Student: The target is the crossover junction endodeoxyribonuclease RusA from Fastidiosibacteraceae, possibly one domain of it: MQYAFTTDYPPSVNNLYVTTKSGKKCLSKRHVKFRNQLYFDAVEQCGRVIKPITGDAKLIVLLSPPDNRVRDVDNALKSLFDGIKKARMINDDSQIKTLYVRMLAKKRGGSCSVKIKAIGASEHD
The starting binder is a nanobody, numbered, like the target, sequentially along the chain: QVQLQESGGGLVQAGGSLRLSCAGSGRNLSTYAMAWFRQAPGKEREFVSSISADGSQTVYRDSVKGRFTIARDNAANAVYLQMNSLKPEDTAVYYCAARNRSESSLYWGQGTQVTVSS

A model of the two together, with the target as the first chain:
């Protein structure tokens, strides 16, 4: 079982939560926007009922940043993992046993290519 | 910059039909992929249907396939969801969404309530 799609560059974990005037921590507007965008992109590009991978999974991430600023490769991952769970591609982050992440050359607007598959699955899908 | 307004929701008996409309303003929707999502109380939002910007590709959630039809009318700057053979499980707030990945944009409407009574 395998899913592949392209979405926006994930926002940095450093801006994940904001504090409301009542003192509650809420997901920032940027993260809510990203999660919804990822969900739309995943469902549209997969074109089918999303069934969670229930066993161990491999995740491949290619990041095209929107500019040349120095970025840690891992800063985008928390938002991305959350989005993948909300799209119901996995049930829990602990299922990801192999992670490949590469920062590519910049691309206007930024993008993120995602492939997630069950460990041991055939590549014929 | 894009505003989306849903209409056409309401109360209907099981087996009935409704037609939802999503009117766009601010910009032409012709470059946007469009989708309908729905959310029942206490449940997560779920995908219902989508249509590509040029109208050539449509996708349906399995549970609505054959009952619901998505269509777009770019001259009217609108997207529609024809819902036939409605079931109580279709009860939800229905949201229209517009997406253009080249612009990194996603817009949502405020939603329209659909209630299907048994």
């Amino acid at each position: 079982m395998q899913y592949a799609f392209t979405t926006d560059y994930p926002p940095s974990v450093n801006n994940l939560y904001v504090t409301t005037k009542s003192g509650k921590k809420c997901l920032s507007k940027r993260h809510v926007k990203f999660r919804n965008q990822l969900y739309f992109d995943a469902v549209e590009q997969c074109g089918r009922v999303i069934k969670p991978i229930t066993g161990d999974a491999k995740l491949i991430v290619l990041l095209s940043p929107p500019d040349n600023r120095v970025r840690d490769v891992d800063n985008a991952l928390k938002s991305l993992f959350d989005g993948i769970k909300k799209a119901r591609m996995i049930n829990d982050d602990s299922q990801i046993k192999t992670l490949y992440v590469r920062m590519l050359a910049k691309k206007r607007g930024g993008s993120c290519s995602v492939k997630i598959k069950a460990i041991g699955a055939s590549e014929h899908d | 910059q894009v505003q989306l307004q849903e209409s056409g929701g309401g109360l209907v008996q099981a087996g009935g039909s409704l037609r939802l409309s999503c009117a766009g303003s601010g910009r032409n929707l012709s470059t946007y992929a469009m989708a309908w999502f729905r959310q029942a109380p206490g449940k997560e939002r779920e995908f219902v249907s989508s249509i590509s910007a040029d109208g050539s590709q449509t996708v349906y959630r399995d549970s609505v396939k054959g009952r619901f039809t998505i269509a777009r009318d770019n001259a009217a700057n609108a997207v529609y969801l024809q819902m036939n053979s409605l079931k109580p499980e279709d009860t939800a707030v229905y949201y229209c969404a517009a997406r253009n990945r080249s612009e990194s944009s996603l817009y949502w409407g405020q939603g329209t309530q659909v209630t299907v009574s048994s």
Structures and binding outcomes here are all computed, so read them as predictions and not as laboratory results.

Student: The first design changes one residue of the starting nanobody, S105R, late in CDR3. How does a long, positive side chain do there?

Tutor: It comes out ahead of the parent in the prediction, so R105 is carried forward. S105 makes only a slight contact with target Q37; R105 touches Q37 and D8, both lightly. Arginine's positive charge near acidic D8 may help. Elsewhere, the binder's S104 side chain gains a hydrogen bond to the backbone of target G109, and Q57 now packs against G47.

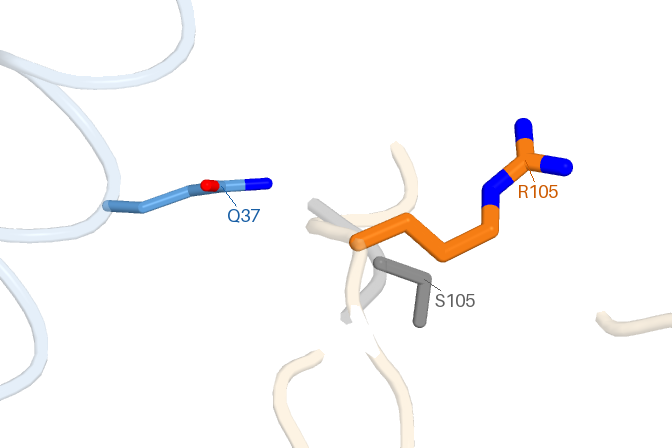
S105R beside target Q37, with the old side chain in gray, the new one in orange and the target in blue. Throughout, dashed lines are the polar contacts of just the one model drawn; a bond that most other predictions lack is treated as absent in the text.

Student: The second design makes three substitutions at once: A33P in CDR1, Q57P in CDR2 and L106I in CDR3. What happens to the set?

Tutor: Again the prediction puts the design ahead, and all three substitutions join the parent. P33 keeps A33's packing on target F40 and E44. P57 still packs on G47 but gives up the hydrogen bond that Q57's side chain made to the backbone of E44. I106 stays against N36 and Q37, without L106's contact with F40. The listed contacts don't account for the gain, and the three effects can't be separated here.

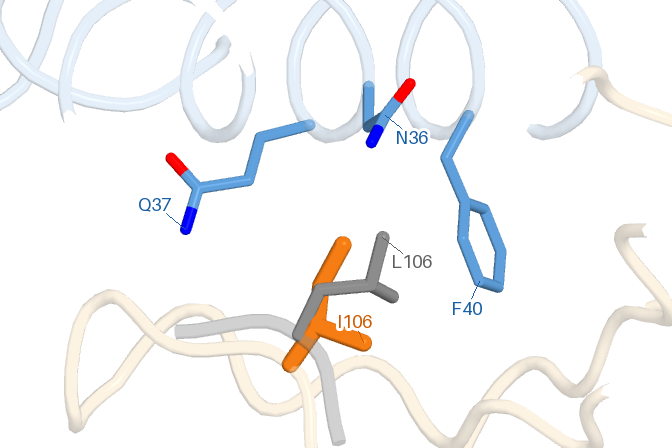
L106I with target N36, Q37 and F40.

Student: R101L, in the middle of CDR3, removes a positive charge and leaves a greasy side chain. Does that pay?

Tutor: Yes, this one comes out ahead in the prediction, and L101 enters the parent. R101 formed a salt bridge with target D41 and packed on it. L101 packs on T6 and T7 instead, while the S104 side chain gains a hydrogen bond to the backbone of G110 and packing on G109. A plausible reading is that an uncharged side chain of this size suits the two threonines better than arginine does.

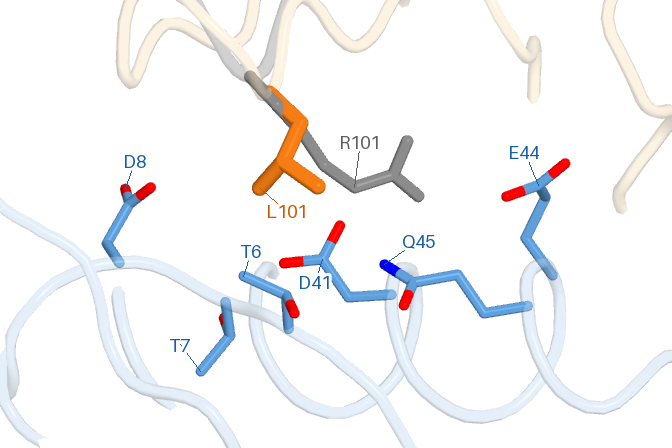
R101L with target T6, T7, D8, D41, E44 and Q45.

Student: S52L puts a larger, greasy residue into CDR2. How does the design fare?

Tutor: It falls far behind the parent in the prediction, so S52 stays. Serine only grazes target E44, whereas L52 packs on it. More contact doesn't help here, perhaps because a greasy side chain is a poor partner for a charged glutamate.

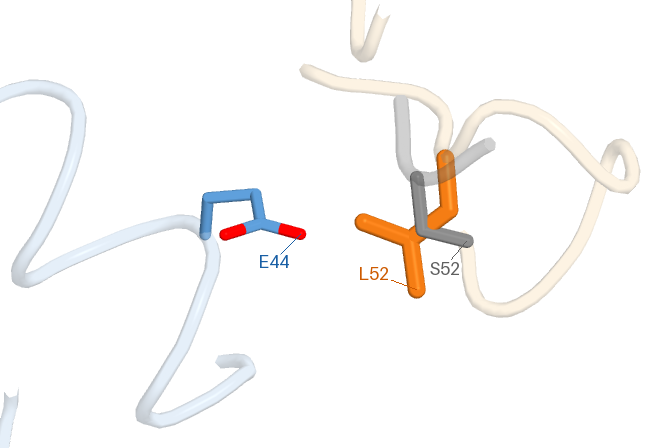
S52L beside target E44.

Student: L101Y keeps some greasy character at position 101 but adds an aromatic ring and a hydroxyl. What does the prediction say?

Tutor: Far behind the parent, so L101 is kept. Y101 leaves T6 and T7, and packs on target Q45 with a hydrogen bond to it. P57 also loses its packing on G47, and S104 its hydrogen bond to the backbone of G109. The bulkier ring may not fit where leucine does, and the new polar contact doesn't make up for that.

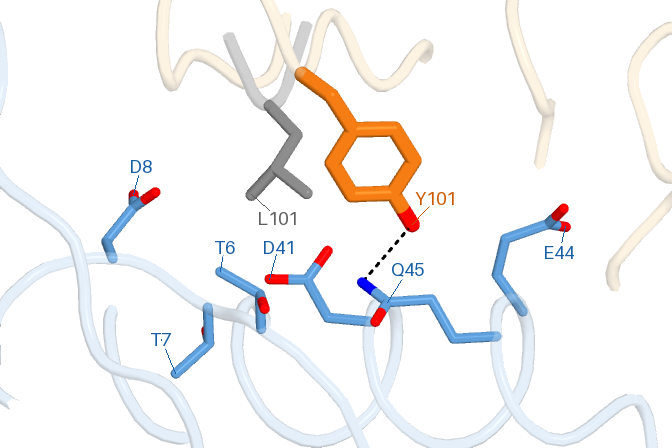
L101Y with target T6, T7, D8, D41, E44 and Q45.

Student: And L101F, which has the ring without the hydroxyl?

Tutor: This design comes out behind in the prediction, though not by the wide margin of L101Y; L101 remains. F101 packs on target D41 rather than T6 and T7. Some contacts appear elsewhere, including R99 on Q37 and I106 on N36, but the binder's own E44 loses its salt bridge with target R35. Aromatic bulk again looks like a poorer match than leucine.

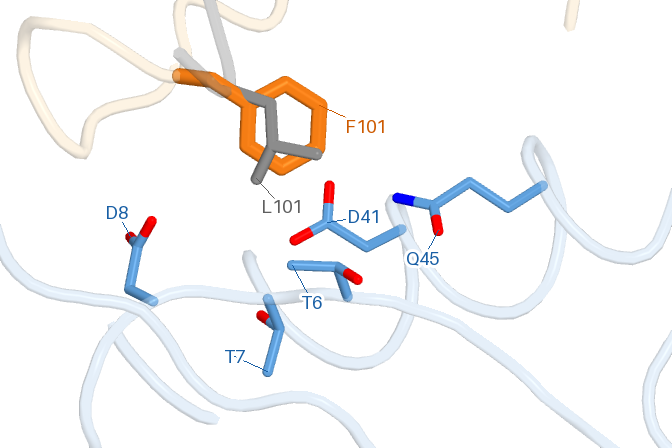
L101F with target T6, T7, D8, D41 and Q45.

Student: L101P swaps in a smaller, still nonpolar residue. Is that enough to hold the spot?

Tutor: The prediction places it far behind, and the parent is unchanged. P101 has no lasting contact with the target, so the packing on T6 and T7 is gone. Proline's side chain is probably too small to replace leucine's reach.

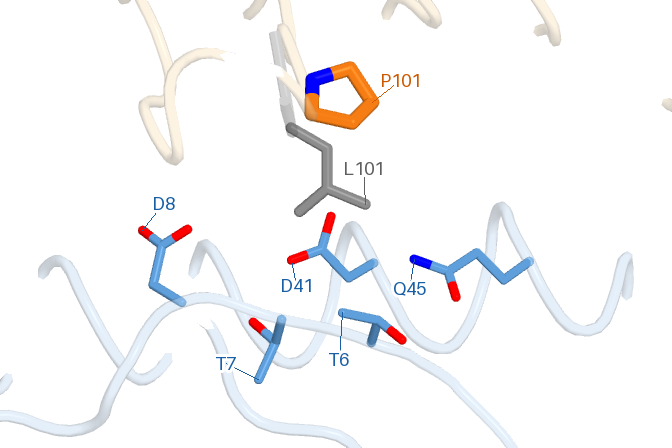
L101P with target T6, T7, D8, D41 and Q45.

Student: In CDR2, S50G strips the side chain away altogether. What follows?

Tutor: A large drop: the design is far behind the parent in the prediction, and S50 stays. The serine brushes target F40, V43 and E44; glycine holds none of these steadily. F37 also loses its packing on N36, and S104 its packing on G109. Such light contacts don't fully explain so large a loss, but a small polar side chain seems to matter here.

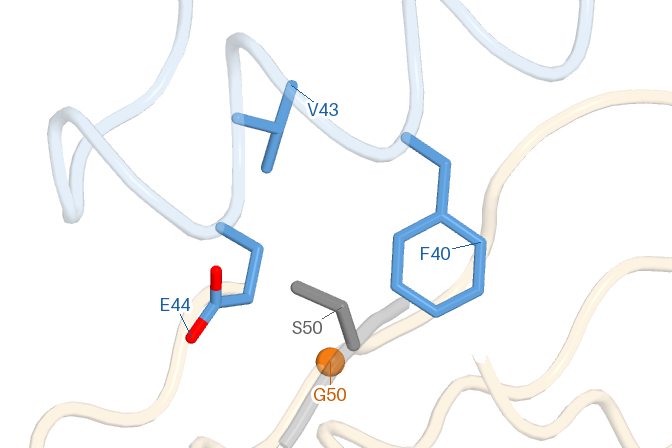
S50G with target F40, V43 and E44.

Student: P33R in CDR1 places a positive charge near acidic target residues. How does it score against the parent?

Tutor: Far behind in the prediction, so P33 is retained. R33 still packs on target F40 and E44, and even adds a salt bridge with E44. Yet F37 loses N36, P57 loses G47 and L101 loses T7. The long arginine may be too large for this spot, at a cost the extra charge pairing doesn't cover.

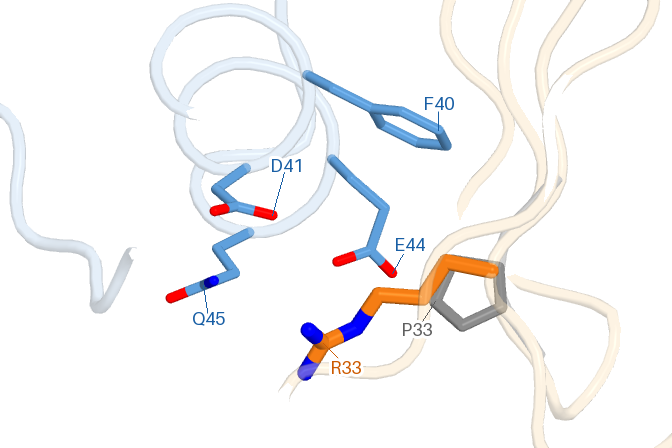
P33R with target F40, D41, E44 and Q45.

Student: Three CDR3 substitutions come together next: L101K, S102A and I106A. Where does that design land?

Tutor: Behind the parent in the prediction, and none of the three is adopted. K101 only skims target T6, D41 and Q45, where L101 packed on T6 and T7. A106 keeps Q37 but loses F40, as expected of a smaller side chain. A102 lightly touches R108, which S102 did not. A97 gains packing on F40, while P57 loses G47. The result belongs to the set, not to any one change.

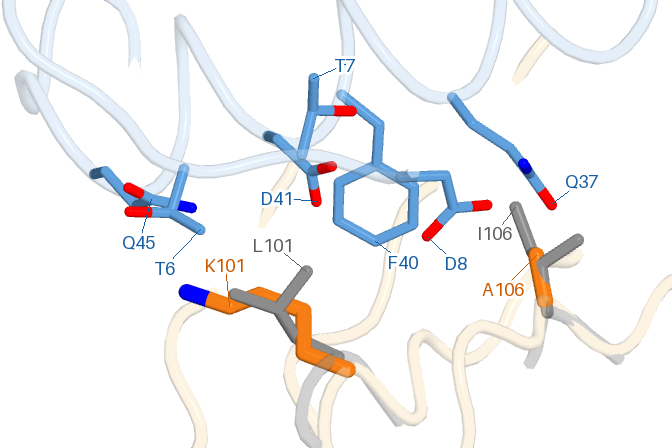
L101K and I106A with target T6, T7, D8, Q37, F40, D41 and Q45.

Student: P33A tests alanine in place of proline in the current parent. Does the proline matter?

Tutor: It appears to: the alanine design comes out behind in the prediction, so P33 stays. A33 makes the same contacts, with target F40 and E44, so they don't explain the difference. Further off, L101 loses its packing on T7 and S104 its hydrogen bond to the backbone of G110, while A97 gains packing on F40.

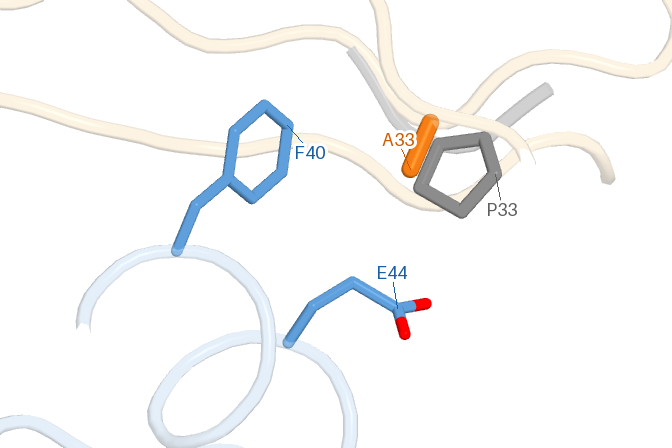
P33A with target F40 and E44.

Student: M34D in CDR1 comes with R99K and L101V in CDR3. One adds a negative charge, one keeps a positive charge, and one trims a greasy side chain. What is the outcome?

Tutor: The design is far behind in the prediction, and the parent stands. The model gives no dependable placement for this variant, so its new contacts can't be read. In the parent, M34 lightly touches target F40, R99 packs on F40 and bridges to D8 and D41, and L101 packs on T6 and T7. Adding a negative charge near an acidic surface could hurt, but the three changes can't be told apart.

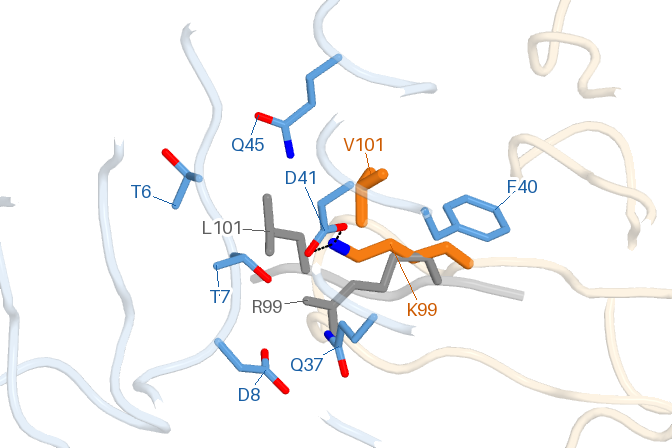
R99K and L101V with target T6, T7, D8, Q37, F40, D41 and Q45.

Student: S50A keeps a small side chain in CDR2 but drops the hydroxyl. Is size alone sufficient?

Tutor: Apparently not, since the design comes out behind in the prediction and S50 stays. The drop is smaller than with S50G. A50 loses the serine's light touches on target F40, V43 and E44. As alanine is close to serine in size, the lost polarity is a reasonable suspect.

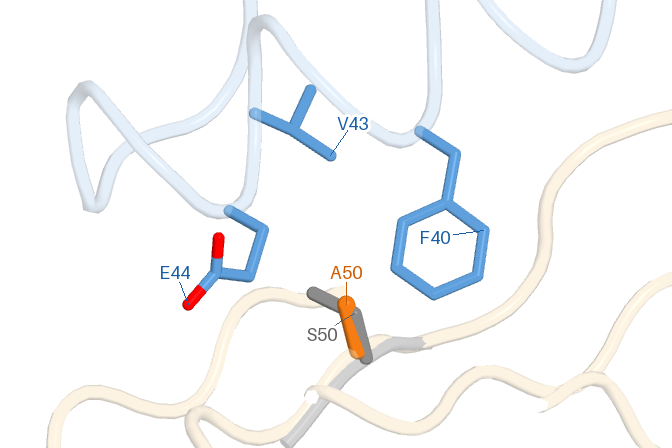
S50A with target F40, V43 and E44.

Student: P33A now appears alongside A97G and R99T, so CDR1 and CDR3 both change. How does the trio compare?

Tutor: Far behind the parent in the prediction; nothing carries over. The placement is again too uncertain for its contacts to be read. P33A alone also trails, but by less, so the other two changes probably add to the loss. R99T removes the positive charge that pairs with target D8 and D41, a likely contributor, though A97G isn't tested separately.

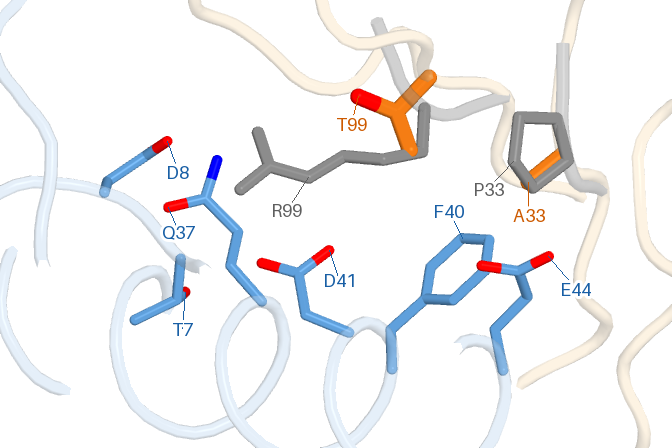
R99T and P33A laid onto the earlier design's pose, with target T7, D8, Q37, F40, D41 and E44.

Student: P57Y offers CDR2 a large aromatic residue that can also hydrogen-bond. Does the prediction favor it?

Tutor: No, it comes out behind, and P57 is kept. Y57 holds on to target G47, packs on E44 as well, and hydrogen-bonds to both E44's side chain and its backbone. On contacts alone it looks richer than proline, so they don't explain the result.

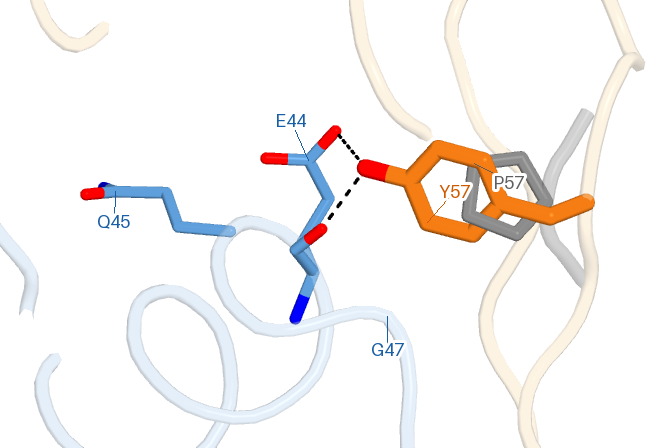
P57Y with target E44, Q45 and G47.

Student: S104R replaces a small polar CDR3 residue with a long, positive one. What does that do?

Tutor: It leaves the design far behind in the prediction, so S104 remains. The serine side chain hydrogen-bonds to the backbone of target G109 and G110 and packs on G109. R104 keeps only the G110 bond, though it packs on D8, G109 and G110. It also sits close to K107, and repulsion between the two positive charges may be part of the cost.

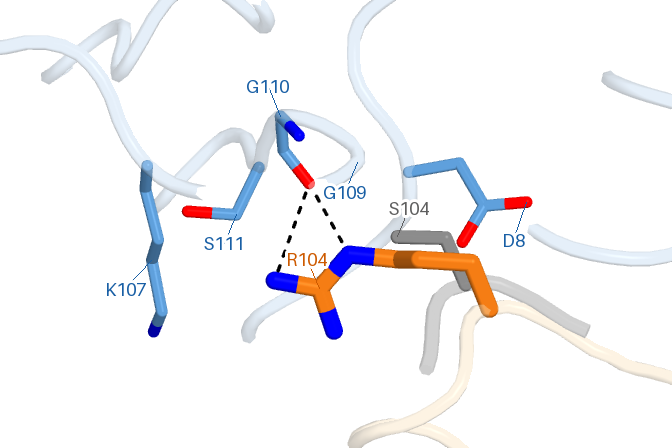
S104R with target D8, K107, G109, G110 and S111.

Student: Which design is the overall best, then?

Tutor: The parent that came out of R101L, carrying S105R, A33P, Q57P, L106I and R101L. It comes out far ahead of the starting nanobody in the prediction: QVQLQESGGGLVQAGGSLRLSCAGSGRNLSTYPMAWFRQAPGKEREFVSSISADGSPTVYRDSVKGRFTIARDNAANAVYLQMNSLKPEDTAVYYCAARNLSESRIYWGQGTQVTVSS

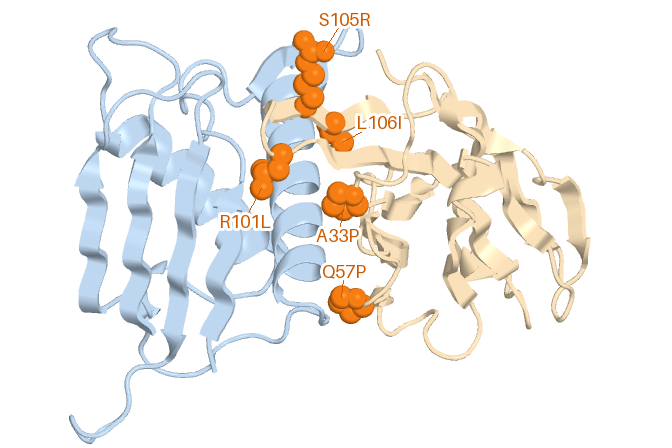
The whole final complex, with the target in pale blue, the binder in pale orange and the side chains that differ from the start as orange spheres.

Student: What does this target want from a binder?

Tutor: In CDR3, the predictions favor a leucine at 101 packed on target T6 and T7; arginine, tyrosine, phenylalanine and proline all trail it, and lysine and valine did so only in mixed sets. Position 104 wants a small polar serine bonded to the G109 and G110 backbone, not a long positive residue near K107. R99 pairs with D8 and D41, so a positive charge there makes sense, but its replacements were never tested alone. Arginine at 105 helps on its own.

In CDR1, proline at 33 beats alanine and arginine beside F40 and E44. In CDR2, keep serine at 50 and 52: losing the polar group at 50, or adding greasy bulk at 52, is costly. Proline at 57 beats tyrosine, while its advantage over glutamine, like that of isoleucine over leucine at 106, rests on a combined design.

The framework supports all this with greasy F37 and F47 against the target's helices, and with the binder's E44 bridging to target R35 and K86. Above all, avoid judging by contact count: several substitutions here gain contacts and still fall behind.